Client: I want to learn what makes a nanobody better against the Stress-response A/B barrel domain-containing protein from Bacillota. The two starting sequences are these.

Target: MVKHVVCMKFKDRGEAPKIAQMLRSLVGKVPTLLSMEVGLDYMQSQRSYDLVLIATYASREALDAYSVHPEHKKVQEYIHGVREAVVAVDYEY

Starting nanobody: QVQLVESGGGLVQAGGSLRLSCAVSGRTSNILLVGWFRQAPGKEREFVATINWSEGITLYADSVKGRFTISRDTAKNMVFLQMNSLKIEDTALYYCAVLELSDEVSYNDPSYYDYWGQGTQVTVSS

Predicted starting complex, target first:
């Protein structure tokens, strides 16, 4: 199993609810995306990002297939235009 | 808030076909997925197929891919499962289920689905 964890900061944090919905809606469109949790940050401190996603895949190969999937690319292209920063951790479990 | 009623189950010979229907009523504005699950005696409920309510994108369990087709009619609030080339191992109680958009979602895990029908029995004989 693979866990994909991404924190994002947006040029305008008001984008975060829309992007959360776009990310959650990928479940059922991309067959290798088994689950998606998206949280909106409430702390809003100096070190806070705006949004976290936590997604699961069966394998490293499944995550690779997700990364190039057309439905994911549509969401990724929108996010690229509005994101300020992104950090990620991927791990097996 | 959402009610689901399955119909179309029955007894069918191996190699035969059946078409299941699911009538969806109530509040449909927050539906992300409508899916079919099945449970054979002594087994856990397992994923069969799902359809994205707004866009119609479909996903299937490997065991039914190429034999089963999920479809929807949003004007009538109906979801269908066309089951072809039925096998004895397809014998189960078939459930229609709705997954609403929420903070965490999974398409093939029944614990994430919010509303369930009562089920319709499919029995495949030799």
């Amino acid at each position: 199993m693979v866990k994909h964890v991404v924190c994002m900061k947006f040029k305008d944090r008001g984008e975060a609810p829309k992007i959360a919905q776009m990310l959650r809606s990928l479940v059922g469109k991309v067959p290798t995306l088994l689950s998606m949790e998206v949280g909106l940050d409430y702390m809003q401190s100096q070190r806070s990002y705006d949004l976290v996603l936590i997604a699961t895949y069966a394998s490293r190969e499944a995550l690779d297939a997700y990364s190039v999937h057309p439905e994911h690319k549509k969401v990724q292209e929108y996010i690229h235009g509005v994101r300020e920063a992104v950090v990620a951790v991927d791990y097996e479990y | 808030q959402v009610q689901l009623v399955e119909s179309g189950g029955g007894l069918v010979q191996a190699g035969g076909s059946l078409r299941l229907s699911c009538a969806v009523s109530g509040r449909t504005s927050n539906i992300l997925l409508v899916g079919w699950f099945r449970q054979a005696p002594g087994k856990e409920r397992e994923f069969v197929a799902t359809i994205n309510w707004s866009e119609g994108i479909t996903l299937y369990a490997d065991s039914v891919k190429g034999r089963f087709t999920i479809s929807r009619d949003t004007a009538k609030n109906m979801v269908f499962l066309q089951m072809n080339s039925l096998k004895i191992e397809d014998t189960a109680l078939y459930y229609c289920a709705v997954l609403e958009l929420s903070d965490e979602v999974s398409y093939n895990d029944p614990s994430y689905y919010d509303y369930w029908g009562q089920g319709t029995q499919v029995t495949v004989s030799s």

Consultant: Numbering runs sequentially along each chain, not by an antibody scheme. The target's site combines helix residues Gln21, Arg24, Ser25 and Glu71, strand residues Leu34 to Val38, and loop residues Val27 to Pro31 plus Leu33. The nanobody meets it with all three CDRs. Every structure and every binding outcome discussed here is a computed estimate, and only experiments could confirm them.

Client: Start in CDR3. The binder's Tyr107 lies against target Val27, Gly28, Pro31 and Leu34, and its side chain hydrogen-bonds to the backbone of Pro31. Would you keep the Y107R variant or drop it?

Consultant: Drop it; predicted binding suffers badly. The model offers no reliable placement for Arg107, so its contacts can't be read. Probably a charged, non-aromatic chain is a poor substitute for tyrosine's ring among these mostly nonpolar neighbours.

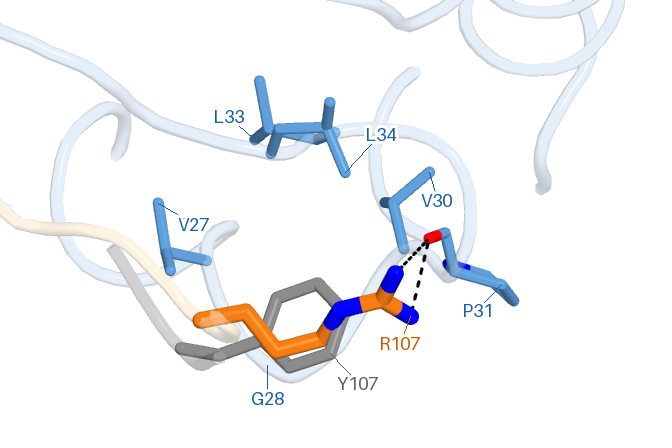
Y107R in close-up, with the old side chain gray, the new one orange and target residues, including Val27, Pro31 and Leu34, blue. Here and below, any dashes link polar atoms that lie close in one sampled model; the text counts only contacts that most of the models share.

Client: The binder's Val34, in CDR1, has no lasting contact with the target. Would you expect V34I to loosen this binder's hold on the target?

Consultant: No, the hold is predicted to be essentially unchanged, so the reference keeps Val34. Ile34 doesn't reach the target either, which probably explains the neutral result.

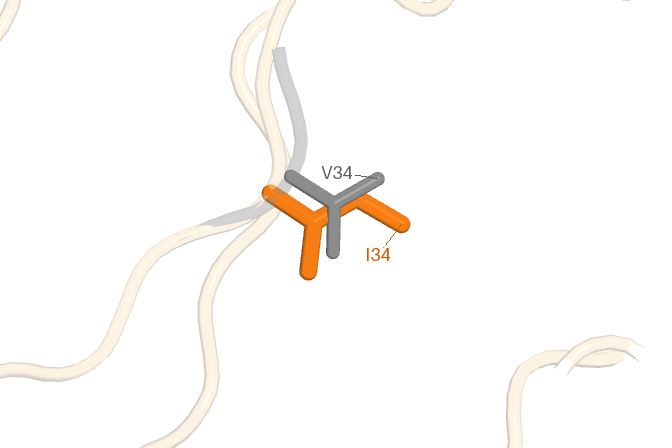
V34I in close-up, with no target residue near enough to be drawn.

Client: Back in CDR3, the binder's Ser106 uses its side chain to hydrogen-bond to the backbone of target Leu34, and it also touches target Ser35. Estimate whether S106N improves, impairs, or maintains binding.

Consultant: It likely impairs binding, and by a large margin in the prediction. Asn106 has no trustworthy modelled position. Asparagine is polar too, so its greater size may be the problem. The reference stays put.

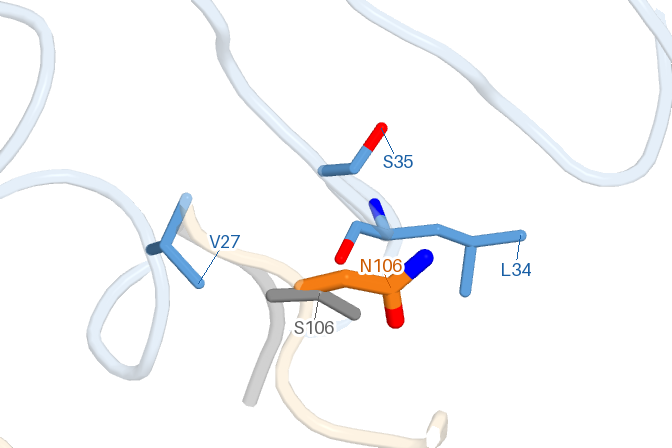
S106N in close-up, with target Val27, Leu34 and Ser35.

Client: In CDR2, the binder's Glu55 forms a salt bridge with target Lys29, though target Glu71, of like charge, is close by. I'm thinking about E55A for the binder. Worth it?

Consultant: Probably not; binding is predicted to fall, plainly though not drastically. The pose around Ala55 is too uncertain to interpret. Alanine has no charge to offer Lys29, and losing that attraction seems to cost more than easing the repulsion from Glu71 gains. Glu55 remains.

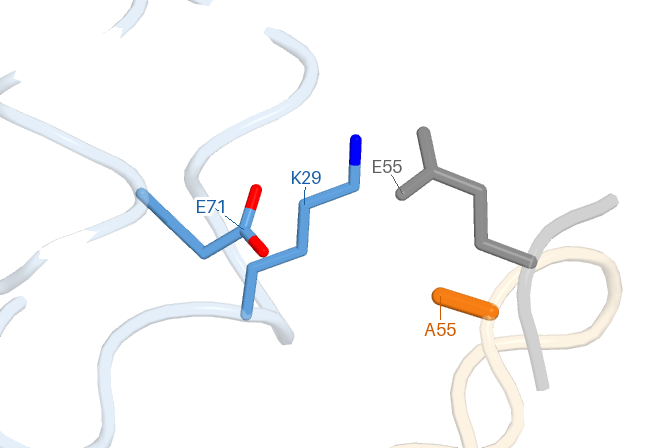
E55A in close-up, with target Lys29 and Glu71.

Client: The binder's Leu32, in CDR1, rests against target Ser25. True or false: L32G makes the binder a weaker binder of the target.

Consultant: True, it becomes much weaker in the prediction, and the mutation is not adopted. No dependable pose emerges for the variant. Glycine has no side chain with which to cover Ser25, a likely reason for the drop.

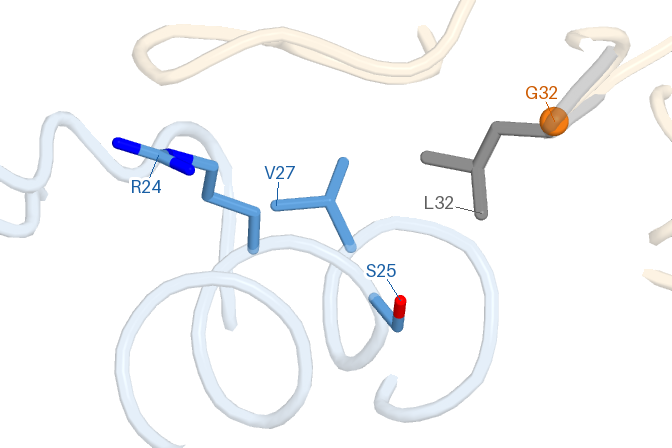
L32G in close-up, the variant laid onto the earlier design's pose, with target Arg24, Ser25 and Val27.

Client: Next to it, the binder's Leu33 sits against target Gly28. State whether L33M is favourable or unfavourable for binding.

Consultant: Unfavourable, with a large predicted loss, so Leu33 stays. Met33 can't be placed with confidence. Both side chains are nonpolar, so simple polarity doesn't account for this; methionine's different shape may matter, but the contacts don't settle it.

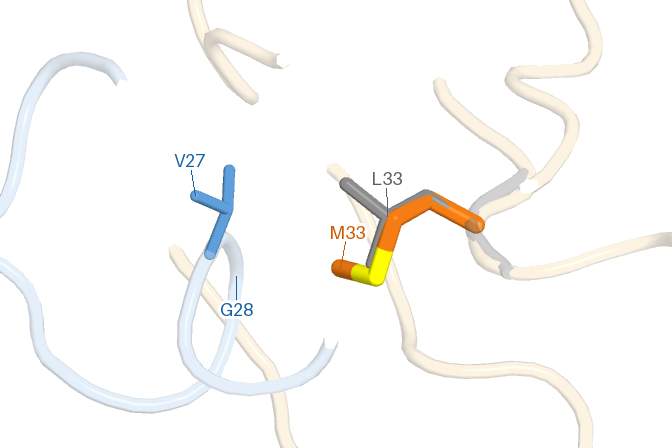
L33M in close-up, the variant laid onto the earlier design's pose, with target Val27 and Gly28.

Client: In CDR2, the binder's Ile57 lies against target Lys29 and Glu71. Would you keep the I57L variant or drop it?

Consultant: Drop it; binding is predicted to suffer heavily. Leu57 has no clear modelled position. Leucine matches isoleucine in size and greasiness and differs only in where it branches, so the contacts leave this result largely unexplained.

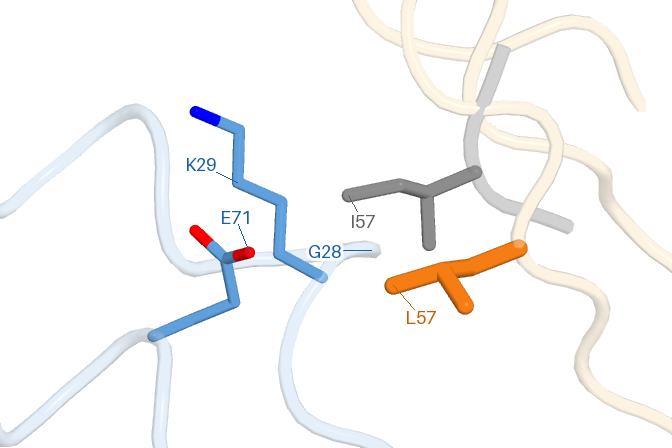
I57L in close-up, with target Gly28, Lys29 and Glu71.

Client: The binder's Asp103, in CDR3, has a salt bridge and a backbone hydrogen bond to target Arg24, plus a backbone-to-backbone hydrogen bond with target Val38. Would you expect D103S to loosen this binder's hold on the target?

Consultant: No, it is predicted to tighten it, by a clear margin. This candidate becomes the reference, now with Ser103. Only the bond with Val38 remains; both links to Arg24 are gone. The contact list would suggest a loss, so it doesn't explain the gain.

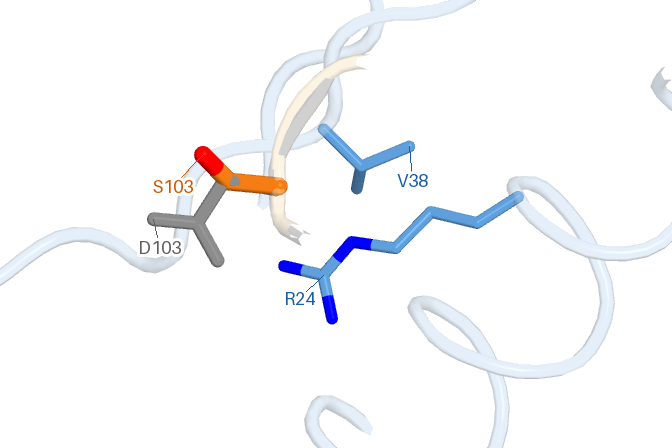
D103S in close-up, with target Arg24 and Val38.

Client: The binder's Leu59, in CDR2, covers target Gly28 and Pro31. Estimate whether L59A improves, impairs, or maintains binding.

Consultant: It likely impairs binding, severely by the prediction, so Leu59 is kept. Ala59 has no reliable pose. Alanine is also nonpolar but much smaller, so it probably leaves part of that surface uncovered.

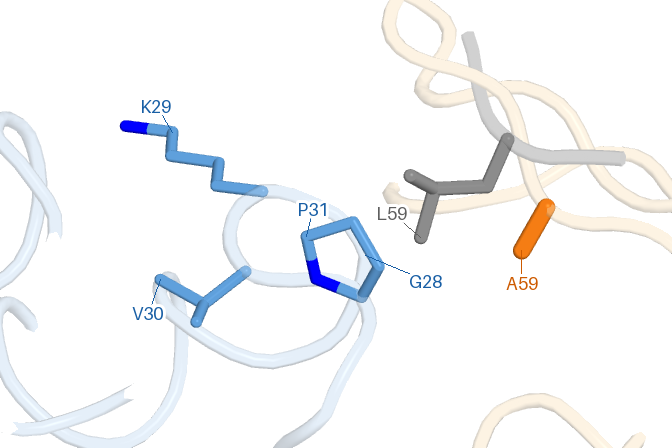
L59A in close-up, with target Gly28, Lys29, Val30 and Pro31.

Client: In CDR3, the binder's Val105 touches target Arg24 and Val27 and pairs with target Met36, backbone to backbone. I'm thinking about V105T for the binder. Worth it?

Consultant: Not for binding; no real change is predicted, and the reference retains Val105. Thr105 keeps the Met36 bond but loses the side-chain contacts, and the binder's Tyr107 loses its touch on Val27. Threonine is close to valine in size, which may be why the swap is tolerated.

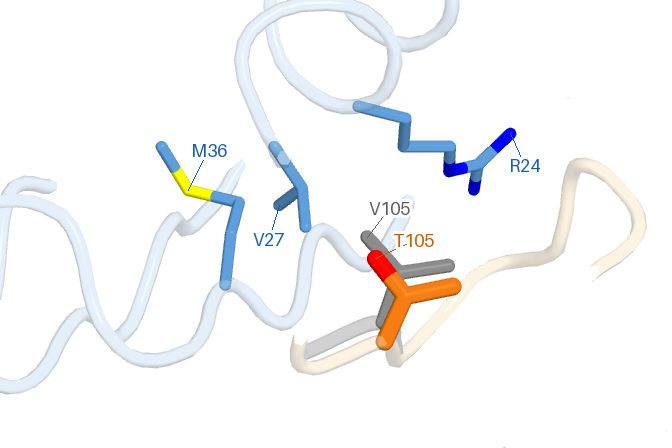
V105T in close-up, with target Arg24, Val27 and Met36.

Client: Return to Ile57, which in the current reference rests on target Lys29. True or false: I57D makes the binder a weaker binder of the target.

Consultant: True, it becomes far weaker in the prediction and is set aside. Asp57 can't be positioned confidently. An acid could in principle attract Lys29, but it gives up isoleucine's nonpolar bulk and brings negative charge near target Glu71, a plausible reason for the loss.

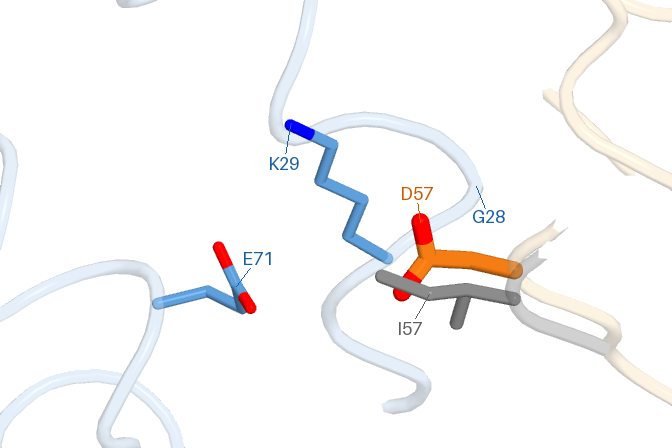
I57D in close-up, with target Gly28, Lys29 and Glu71.

Client: The binder's Glu104, in CDR3, lies against target Glu37, putting two negative charges close together. State whether E104K is favourable or unfavourable for binding.

Consultant: Favourable, with a large predicted gain. The reference now carries K104 alongside S103. Lys104 still lies against Glu37, and the binder's Leu33 additionally reaches target Val27. The likely reason is charge: repulsion gives way to possible attraction.

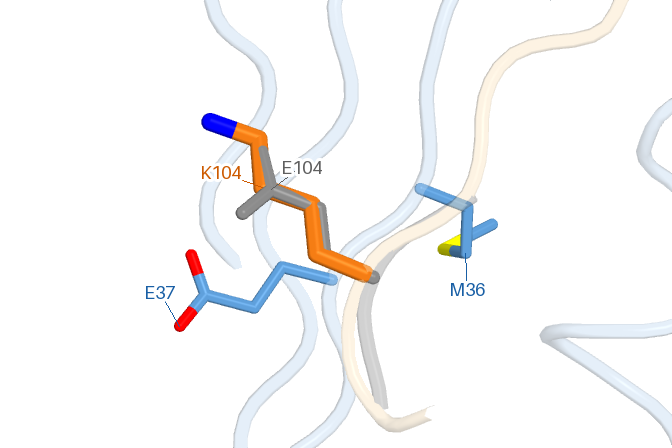
E104K in close-up, with target Met36 and Glu37.

Client: Tyr107 again. In this reference it covers target Val27, Gly28 and Pro31, and its side chain still bonds to the backbone of Pro31. Would you keep the Y107T variant or drop it?

Consultant: Drop it; predicted binding suffers greatly. Thr107 does make hydrogen bonds, from its side chain to the backbone of target Gly28 and backbone to backbone with target Leu34. Those don't appear to make up for the lost aromatic bulk.

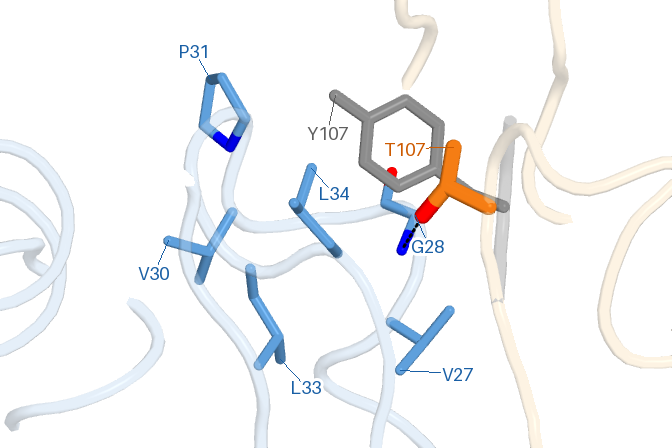
Y107T in close-up, with target residues including Val27, Gly28, Pro31 and Leu34.

Client: And with the same tyrosine contacts at stake, would you expect Y107E to loosen this binder's hold on the target?

Consultant: Yes, it is predicted to loosen it substantially, so Tyr107 stays. The model gives no firm position for Glu107. Like the arginine and threonine tried here, glutamate has no aromatic ring, and it puts a charge beside nonpolar Val27 and Pro31.

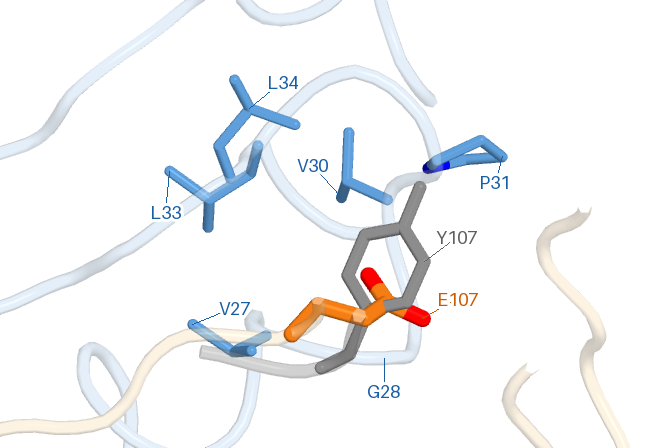
Y107E in close-up, with target residues including Val27, Gly28, Pro31 and Leu34.

Client: Now a double mutation. The binder's Leu33 touches target Val27 and Gly28, while its Leu101, in CDR3, touches target Gln21 and Arg24. Estimate whether L33P with L101F improves, impairs, or maintains binding.

Consultant: The pair likely impairs binding, with a large predicted drop, and neither mutation is adopted. Pro33 has no lasting target contact, Phe101 only grazes Arg24, and the binder's Leu32 comes away from Ser25. Lost nonpolar contact may be to blame, but the two changes can't be separated.

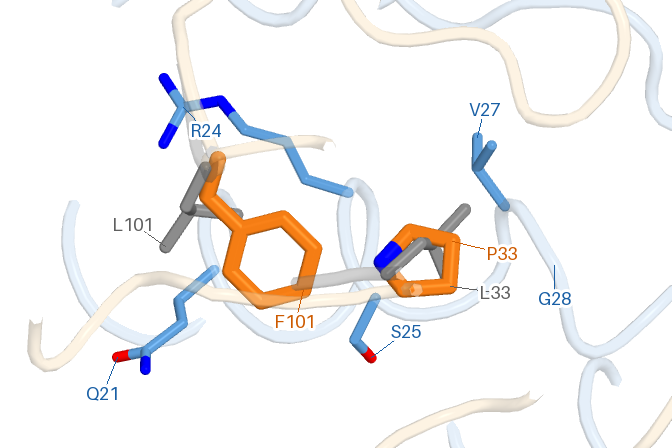
L33P and L101F in close-up, with target Gln21, Arg24, Ser25, Val27 and Gly28.

Client: Another pair in CDR3: the binder's Ser102 only grazes target Arg24, and its Asn108 only grazes target Leu34. I'm thinking about S102G with N108P for the binder. Worth it?

Consultant: Probably, yes. A clear gain in binding is predicted, and both mutations enter the reference. Gly102 makes a backbone hydrogen bond to Arg24 and Pro108 lies against Leu34, although the binder's Leu101 loses Arg24. Either new contact could help; their shares are unknown.

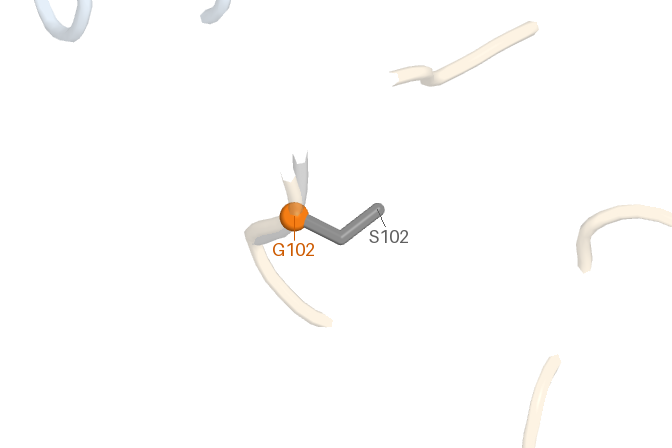
S102G in close-up, with no target residue near enough to be drawn.

Client: Val105 still touches target Arg24 and Val27 and keeps its backbone pairing with Met36. True or false: V105Y makes the binder a weaker binder of the target.

Consultant: True, it becomes much weaker in the prediction, so Val105 remains. Yet Tyr105 shows the same listed contacts, so they don't explain the fall. Tyrosine's much larger side chain may be hard to accommodate.

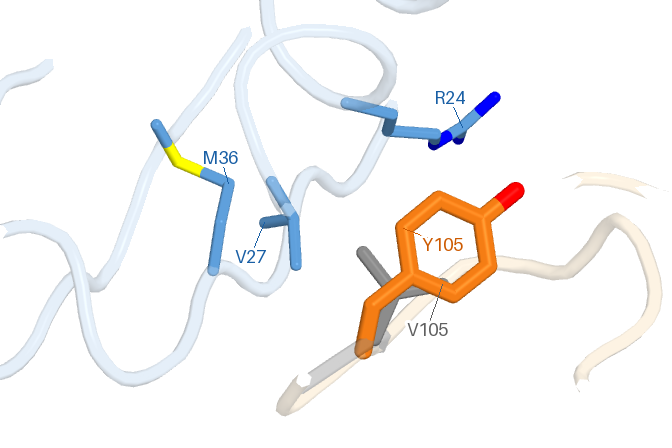
V105Y in close-up, with target Arg24, Val27 and Met36.

Client: With those same valine contacts as the starting point, state whether V105P is favourable or unfavourable for binding.

Consultant: Unfavourable, again by a large predicted margin, and it is not adopted. Pro105 retains all of valine's contacts. Leu101 even regains Arg24, while Tyr107 adds contact and a backbone-to-backbone bond with target Leu34. Nothing in those contacts accounts for the loss.

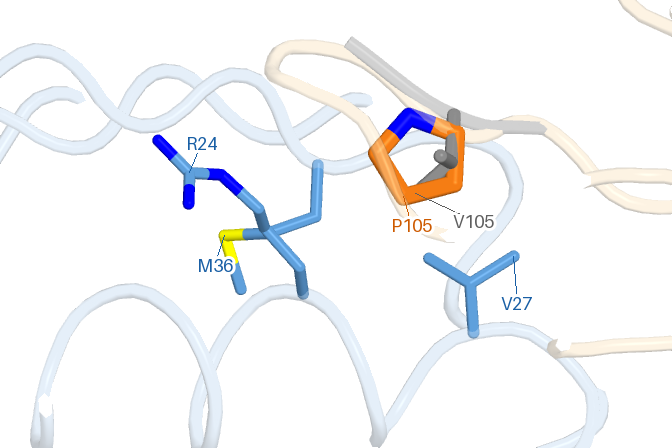
V105P in close-up, with target Arg24, Val27 and Met36.

Client: Finally for position 103, the binder's Ser103 holds only the backbone-to-backbone bond with target Val38. Would you keep the S103N variant or drop it?

Consultant: Either way; predicted binding barely shifts, so the reference stays with Ser103. Asn103 keeps the Val38 bond and adds a hydrogen bond to Arg24. That extra bond apparently brings little net benefit, in line with the earlier gain when aspartate's links to Arg24 were lost.

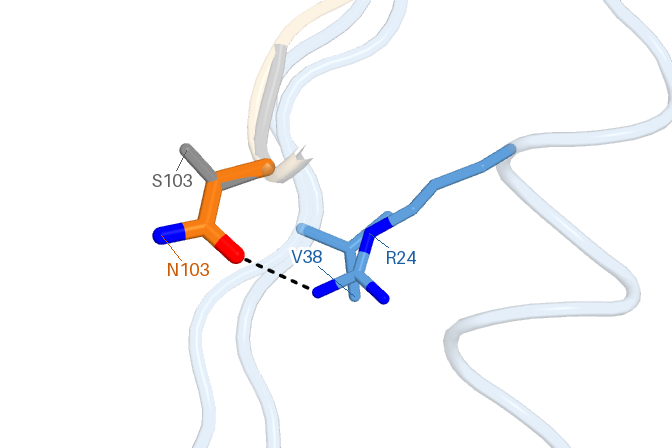
S103N in close-up, with target Arg24 and Val38.

Client: So which design comes out on top overall?

Consultant: The current reference, carrying D103S, E104K, S102G and N108P, with a large predicted improvement over the start.

Best design: QVQLVESGGGLVQAGGSLRLSCAVSGRTSNILLVGWFRQAPGKEREFVATINWSEGITLYADSVKGRFTISRDTAKNMVFLQMNSLKIEDTALYYCAVLELGSKVSYPDPSYYDYWGQGTQVTVSS

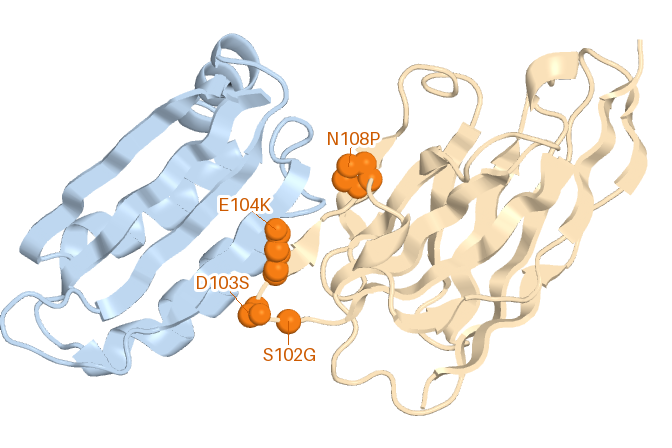
The whole final complex, target pale blue and binder pale orange, with the side chains that differ from the start as orange spheres.

Client: What does this target want from a binder?

Consultant: The predictions favor a nonpolar, closely matched surface over the target's Ser25 to Pro31 stretch. On the binder, keep Leu32, Leu33, Ile57 and Leu59: glycine at 32, methionine at 33, leucine or aspartate at 57 and alanine at 59 all cost heavily. Even similar side chains can fail here. Keep Tyr107 as well; arginine, threonine and glutamate all fall far short of its aromatic ring.

Charge should suit each neighbour. Glu55 is favored opposite target Lys29, while lysine is strongly favored over glutamate at 104, facing target Glu37. At 103, serine beats aspartate and asparagine does about as well, so a salt bridge to Arg24 isn't needed there.

Size matters too. Small, polar Ser106 is favored over asparagine, and position 105 accepts valine or threonine but not tyrosine or proline. Gly102 and Pro108 are favored as a pair, with their separate merits unresolved. Leu101 was changed only together with Leu33, so its own importance remains open. Position 34, away from the target, tolerates isoleucine without evident benefit.